# A nanobody against the loops of CaiE

How does a binder grip a surface made mostly of loops, where hydrophobic side chains lie among acidic groups and exposed backbone? It has to cover the greasy parts without stranding polar atoms that would otherwise bond to water. That is the problem posed by this site on carnitine operon protein CaiE.

Target sequence, possibly a single domain: MFQIGHGAIIHGCVIGENVIIGMNSTILNDAIIGNDSIVGAGSVVTEGKKFPDRSLILGTPGKVIRELTDEKIRQNALVYVELAKQSQFSISK

Starting nanobody: QVQLVESGGGVVQAGGSLRLSCAASGSTSSIDGMAWYRQAPGNVRRLVAAITRRKGVTNYEDSVRGRFTISRDNAENTVSLQMNSLKPEDTAIYYCNVSYRDPSTGRYVNSWGQGTQVTVSS

Modelled complex:
């Protein structure tokens, strides 16, 4: 499961589990984003780029800035759970 | 709509090999990428190997790099995972996945197979 921010453009790529795609970012053809990664808002992942698990990806062009810590990955997963609860709750009402 | 059917799972001793296969059918012309995920007991499903449609770019989870090989046949819309040097920690349900942009909604969509069990005994 991955989360897509407003205005993100995703095109011809593969995205792993527990990934956050920041607002107004672009992911181009043949890119592969590993599990537990973040593509920062406004970043452009260019064609054919592949990123390992646990990557923080920023910039135009997107580059790995650092490896994400276990705590940050856990925090990101908890955010996914909270957003899913809010969405399901809102839809039910 | 894309339907996926996996095959090739089973029980194997450590050090052995298996080859998983996945056939995609339906609206396959817009598939952007094909992948294998796995879910070990008590864990979330994780991307293991991926291959993109246009250029065949591949990527692998670190724990399987050098042991697993993903390949595809675009003419038959199949993706395979050759798994060599299997270890007990490779035991999981393996899921085939395809990614595409739904032309009717414009949204990015994933389709999943039913899963095939791989069990590696020590």
């Amino acid at each position: 499961m991955f989360q897509i921010g407003h205005g993100a453009i995703i095109h011809g790529c593969v995205i792993g589990e527990n990934v956050i795609i920041g607002m107004n970012s672009t992911i181009l053809n043949d890119a592969i984003i590993g599990n537990d990664s973040i593509v920062g808002a406004g970043s452009v992942v260019t064609e054919g780029k592949k990123f390992p698990d646990r990557s923080l990806i920023l910039g135009t062009p997107g580059k790995v800035i650092r490896e994400l810590t276990d705590e940050k990955i856990r925090q990101n997963a908890l955010v996914y759970v909270e957003l899913a609860k809010q969405s399901q709750f809102s839809i039910s009402k | 709509q894309v339907q996926l059917v996996e095959s090739g799972g089973g029980v194997v001793q450590a050090g052995g090999s298996l080859r998983l296969s996945c056939a995609a059918s339906g609206s396959t012309s817009s598939i952007d990428g094909m992948a294998w995920y796995r879910q070990a007991p008590g864990n979330v499903r994780r991307l293991v190997a991926a291959i993109t449609r246009r250029k065949g770019v591949t990527n692998y989870e670190d724990s399987v790099r050098g042991r697993f090989t993903i390949s595809r046949d675009n003419a038959e819309n199949t993706v395979s995972l050759q798994m060599n040097s299997l270890k007990p920690e490779d035991t999981a349900i393996y899921y085939c996945n395809v990614s595409y942009r739904d032309p009717s909604t414009g949204r990015y969509v994933n389709s999943w197979g039913q899963g095939t069990q791989v069990t590696v005994s020590s």

All structures and binding effects described here come from computer prediction, with no experiment behind them. Numbering is sequential along each chain, not by an antibody scheme. A script chooses the mutations, always in the binder, and each step is compared with the parent, the best design so far.

## CDR1 and CDR2 at the target's loops

Q: What do G33P in CDR1 and V57I in CDR2 do?

A: The modelled interface deteriorates sharply, and the binder cannot be placed reliably. In the parent, G33 grazes target V14 and V57 rests on target I32. Proline restricts the backbone and may distort CDR1, though the larger isoleucine could also contribute.

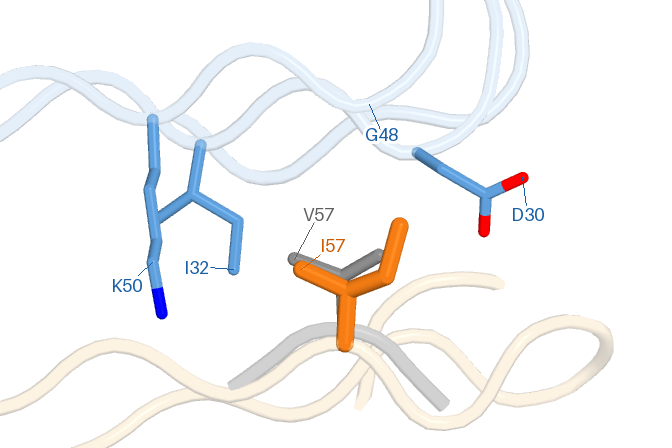
V57I overlaid on the parent's pose near target I32 and K50, with the old side chain gray, the new one orange and target residues blue. Throughout, dashed lines are the polar contacts of just the one model drawn; the text follows the consensus of the predictions, so the two can differ.

Q: How does CDR2 respond to T52L, K55R, V57R and N59Y?

A: Predicted binding is far worse, with no dependable pose. The parent's T52 and K55 hydrogen-bond to target D30, while V57 and N59 lie against target I32. Enlarging all these side chains may crowd that surface.

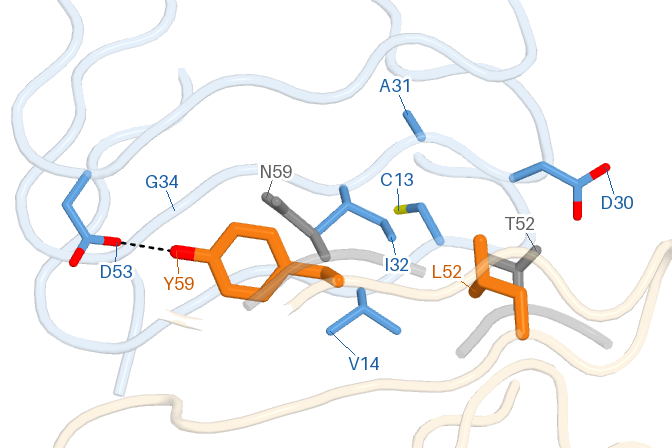
T52L and N59Y near target V14, D30 and I32.

Q: What about D32E in CDR1 with N110D in CDR3?

A: The pair is expected to hurt badly, leaving the binding position uncertain. D32 hydrogen-bonds to the backbone of target G12, and the longer glutamate may overshoot. N110 only brushes target F2, but an added negative charge may be unwelcome on this acidic site.

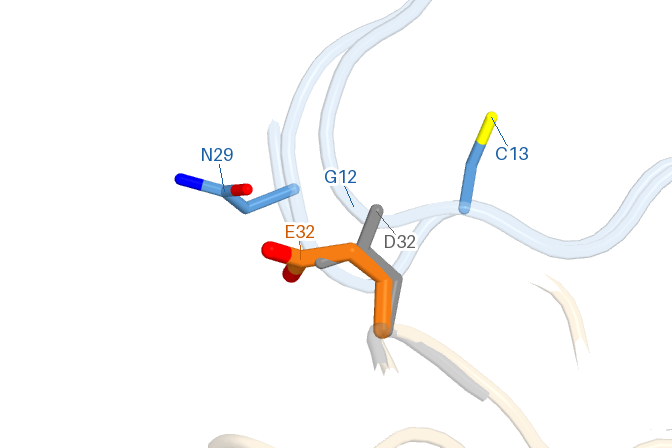
D32E overlaid on the parent's pose beside target G12, C13 and N29.

Q: What follows from R54Q and G56H in CDR2?

A: This variant is far inferior by the score and has no settled pose. R54 forms salt bridges with target D30 and E47, which neutral glutamine cannot reproduce. Histidine also adds bulk where G56 skims target D30, so either mutation could be responsible.

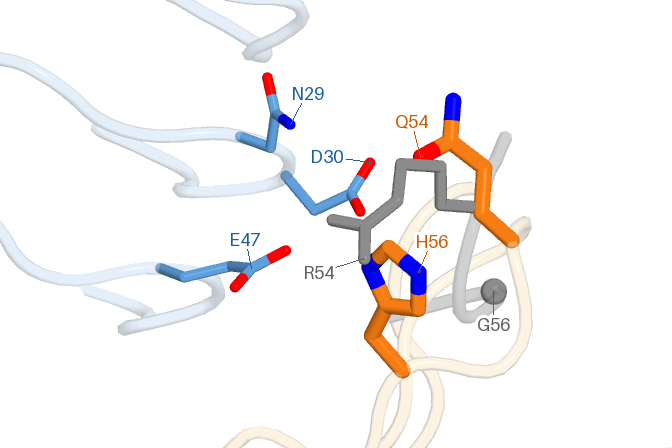
R54Q and G56H near target N29, D30 and E47.

Q: Where do D32H in CDR1 and T52I in CDR2 lead?

A: The design is predicted to bind much more tightly and becomes the parent. H32 gives up the aspartate's bond to target G12, but stays against it, reaches N29 and hydrogen-bonds to D30. I52 loses threonine's bond to D30 while still covering target D30 and I32.

Plausibly, histidine takes over the polar job while isoleucine better suits the hydrophobic neighbour, though neither is tested alone. Elsewhere, binder S99 gains a hydrogen bond to the backbone of target C13, while K55 and R101 lose their hydrogen bonds to target D30 and I10, respectively.

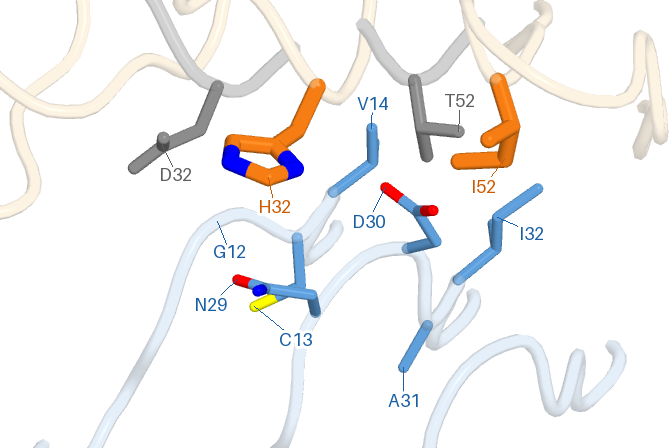
T52I and D32H near target G12, N29, D30 and I32.

## Around the target's I10, C13 and I32

Q: With H32 and I52 in place, what do A35G, A50M, S99F and Y108S bring?

A: Much weaker predicted binding, and no trustworthy pose. A35 has no steady contact, but A50 sits against target V14 and I32, where methionine may not fit. In CDR3, phenylalanine lacks the hydroxyl of S99, which bonds to target C13, and serine removes the ring that Y108 lays on target I10.

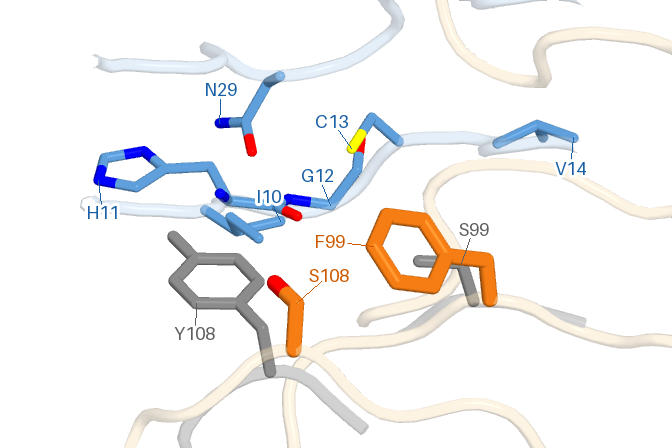
Y108S and S99F overlaid on the parent's pose near target I10, C13 and V14.

Q: What happens with threonines in CDR2, through I52T and V57T?

A: The modelled interface deteriorates, though the binder keeps a pose. T52 regains its hydrogen bond to target D30, and T57 lies closer to target I32 than valine does. Binder K55 recovers its backbone bond to D30, while H32 leaves target N29 and D30 for C13. Restored hydrogen bonds are not enough, which suggests that the earlier arrangement of H32 and I52 suits this surface better.

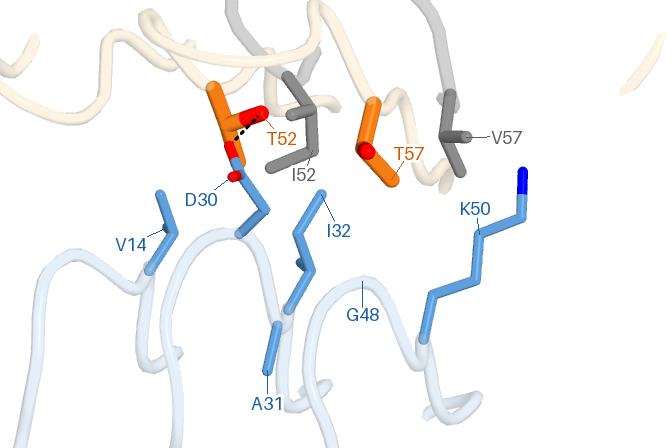
I52T and V57T near target D30, I32 and K50.

Q: How do H32L, I52M, R54M and N59S fare?

A: Together they are expected to hurt severely, and no convincing complex emerges. Leucine and methionine cannot supply the hydrogen bond of H32 or the salt bridge of R54, both to target D30. That acid may be left without enough partners, while changes at binder positions 52 and 59 disturb the cover over target I32.

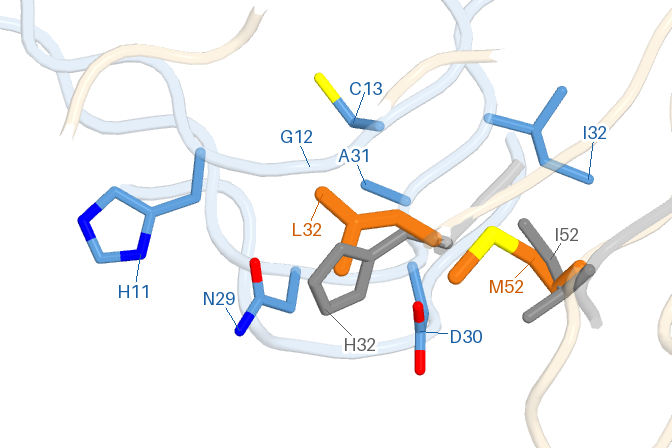
I52M and H32L overlaid on the parent's pose near target G12, D30 and I32.

Q: What is the effect of T58H in CDR2 with Y108F in CDR3?

A: Binding is predicted to be far worse, and the pose is unresolved. T58 bonds to target K50 through its backbone, which histidine could in principle also do. Phenylalanine retains the ring that meets target I10. The parent's contacts do not explain this result.

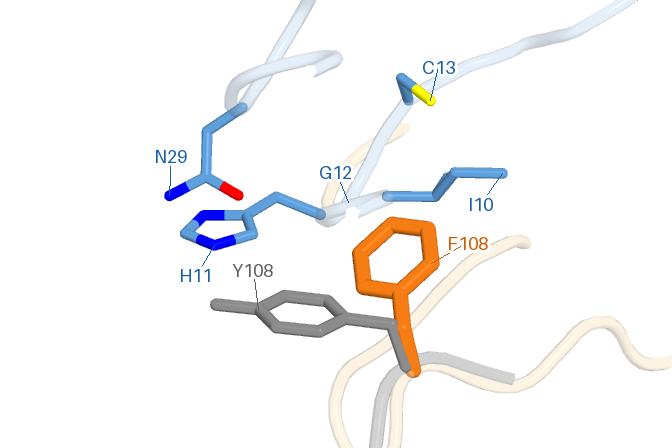
Y108F overlaid on the parent's pose near target I10, H11 and C13.

Q: And S99F with Y108T, both in CDR3?

A: The variant is greatly inferior by the score, without a reliable placement. Again the serine that bonds to target C13 and the ring on target I10 disappear together. Moving bulk from position 108 to 99 apparently does not compensate.

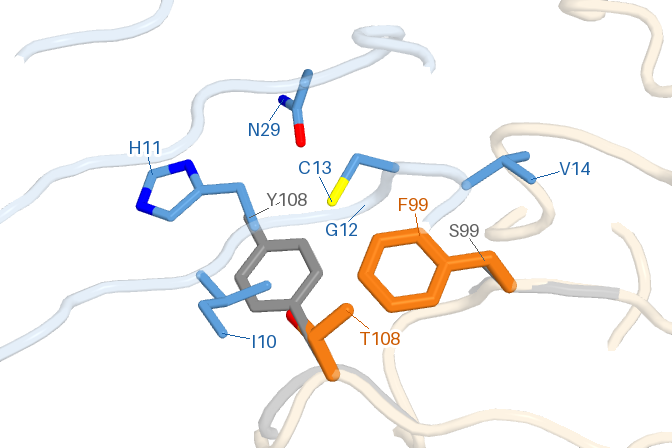
Y108T and S99F overlaid on the parent's pose near target I10, G12 and C13.

Q: What comes of A35F, V57Q, N59M and S99Y?

A: Predicted binding weakens greatly, and the binder's position is unclear. Methionine cannot copy the side-chain hydrogen bond from N59 to the backbone of target F51, while V57 has only glancing contacts to lose. Rings replacing the small A35 and S99 may also crowd the binding face.

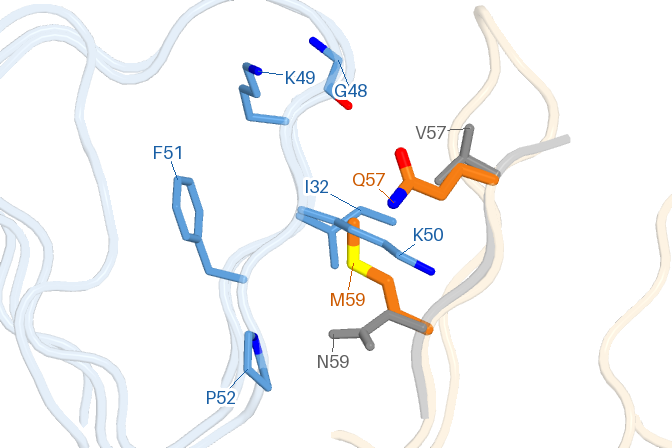
N59M and V57Q overlaid on the parent's pose near target I32, K50 and F51.

## CDR2 and CDR3 on the flanks of the site

Q: What do V57N, N59W, Y108F and N110R do together?

A: The modelled interface improves, and this design becomes the parent. N57 remains marginal. W59 keeps contact with target I32 and the hydrogen bond to F51, probably through its ring NH, and trades K50 for G34 and D53. Binder K55 gains salt bridges to target D30 and E47.

In CDR3, F108 extends beyond target I10 to F2, C13 and I15, a hydrophobic patch suited to a nonpolar ring. Where N110 has no steady contact, R110 lies against target F2, hydrogen-bonds to the I15 backbone and forms a salt bridge with E17. No mutation earns the credit alone: Y108F also appears in the much poorer variant with T58H, so its companions matter.

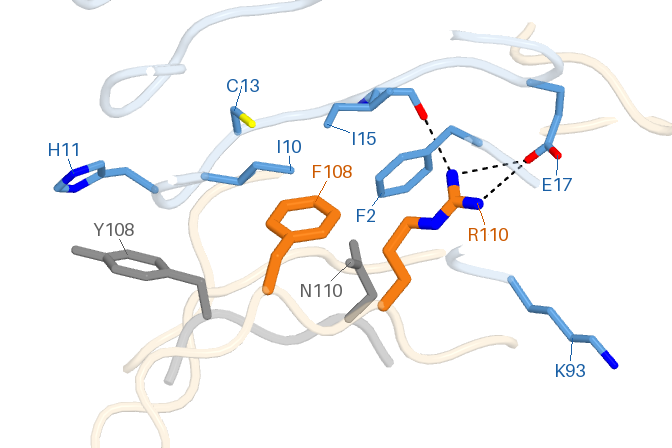
Y108F and N110R near target F2, I10, I15 and E17.

Q: How does this parent take T58L and F108L?

A: It is predicted to bind much more weakly, although a pose survives. L58 preserves the backbone bond to target K50, but L108 merely skims target I10 and H11, suggesting that leucine is too small for the patch. Binder K55 loses its salt bridges and S99 its bond to target C13. New contacts from I52 to target V14 and N57 to target D30 do not make up the difference.

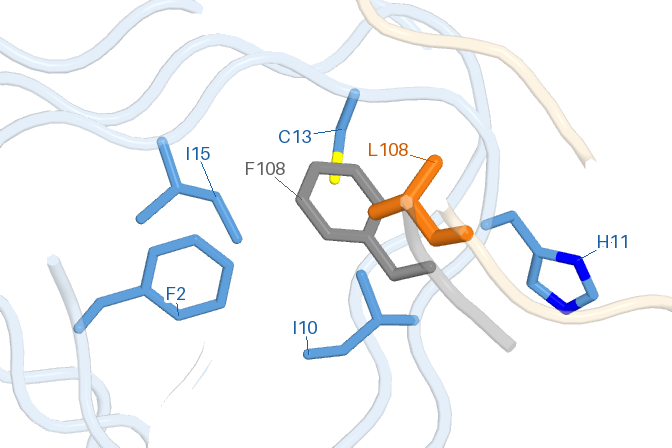
F108L near target F2, I10, C13 and I15.

Q: What about A50S, I52L, N57F and S99R?

A: The set is expected to hurt greatly and yields no credible pose. Serine brings polarity against target V14 and I32, leucine reshapes the contact with D30 and I32, and phenylalanine enlarges a marginal residue. Arginine may be too long for the bond that S99 makes to target C13.

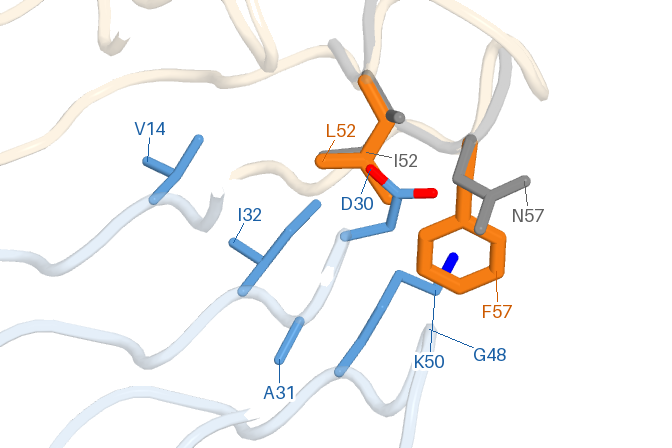
I52L and N57F overlaid on the parent's pose near target V14, D30 and I32.

Q: Where do K55L, T58I, F108L and R110Y leave the design?

A: Far behind the parent in predicted binding, with its placement in doubt. Neutral residues cannot maintain the salt bridges from K55 to target D30 and E47, or from R110 to target E17. Losing those along with the F108 ring probably weakens both flanks.

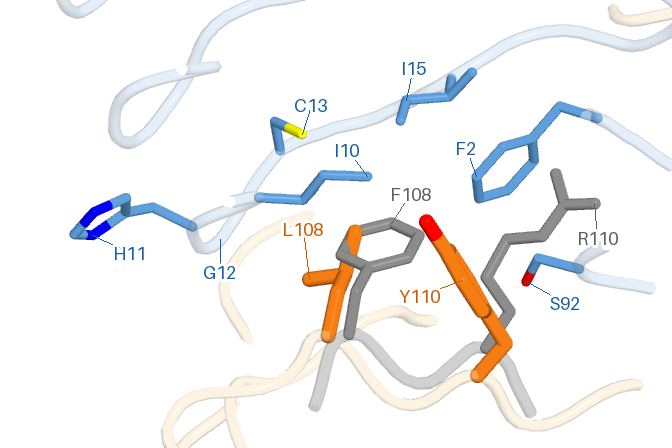
R110Y and F108L overlaid on the parent's pose near target F2, I10 and I15.

Q: What do A50G, K55F, R101K and F108V produce?

A: A far inferior design by the score, lacking a dependable pose. Glycine and valine offer less surface to the target's hydrophobic residues, and phenylalanine removes the charge of K55. R101K keeps its charge beside target H11, but its own effect cannot be separated.

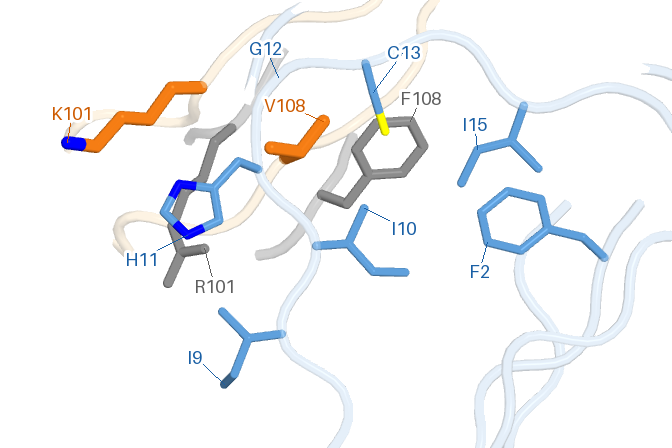
F108V and R101K overlaid on the parent's pose near target I10, H11 and I15.

Q: How do A50W, W59L, R101L and F108Y compare?

A: Binding is predicted to be much worse, with no clear docking position. Tryptophan may overfill the space by target V14 and I32, and L59 cannot donate the side-chain bond to target F51. L101 alters the contact with target H11, while Y108 returns a hydroxyl to the hydrophobic patch.

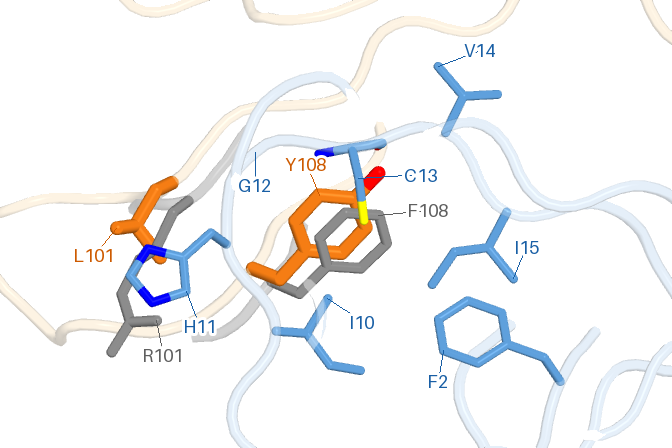
F108Y and R101L overlaid on the parent's pose near target F2, I10 and H11.

## What the target asks of a binder

The best design carries D32H, T52I, V57N, N59W, Y108F and N110R. It has a confidently modelled interface and is predicted to bind far better than the start.

Its sequence: QVQLVESGGGVVQAGGSLRLSCAASGSTSSIHGMAWYRQAPGNVRRLVAAIIRRKGNTWYEDSVRGRFTISRDNAENTVSLQMNSLKPEDTAIYYCNVSYRDPSTGRFVRSWGQGTQVTVSS

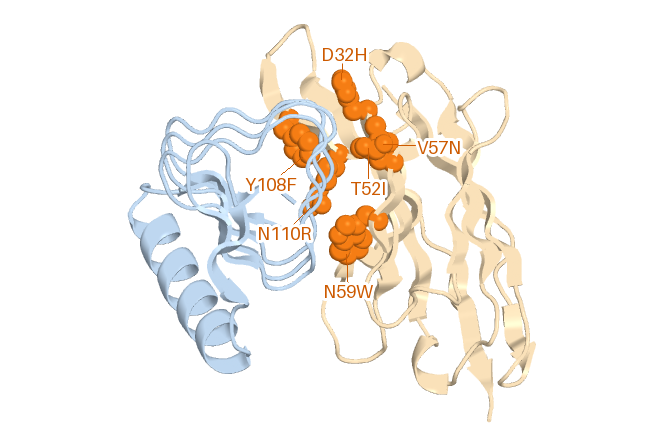
The whole final complex, with the target pale blue, the binder pale orange and side chains that differ from the start as orange spheres.

The predictions favor shaped hydrophobic cover: small A50, branched I52 and broad W59 around target I32, and F108 across target F2, I10, C13 and I15. They favor polar partners for the target's acids, with H32 at D30, K55 at D30 and E47, and R110 at E17. Exposed target backbone takes hydrogen bonds from binder S99, W59 and R110.

The unmutated framework contributes too. Y37 bonds to the backbone of target I15, L47 covers V14 and G16, R45 pairs with E17, and R46 with D36 and D53. Binder E61 remains near the like-charged target D53, a possible repulsion that no step tests.

The predictions argue against bulk at binder positions 50 and 99, loss of the ring at 108, and removal of positive charges facing the acids. Every step that changes T58 also fares poorly, for unclear reasons. Since mutations always come in groups, these preferences are inferences from combinations.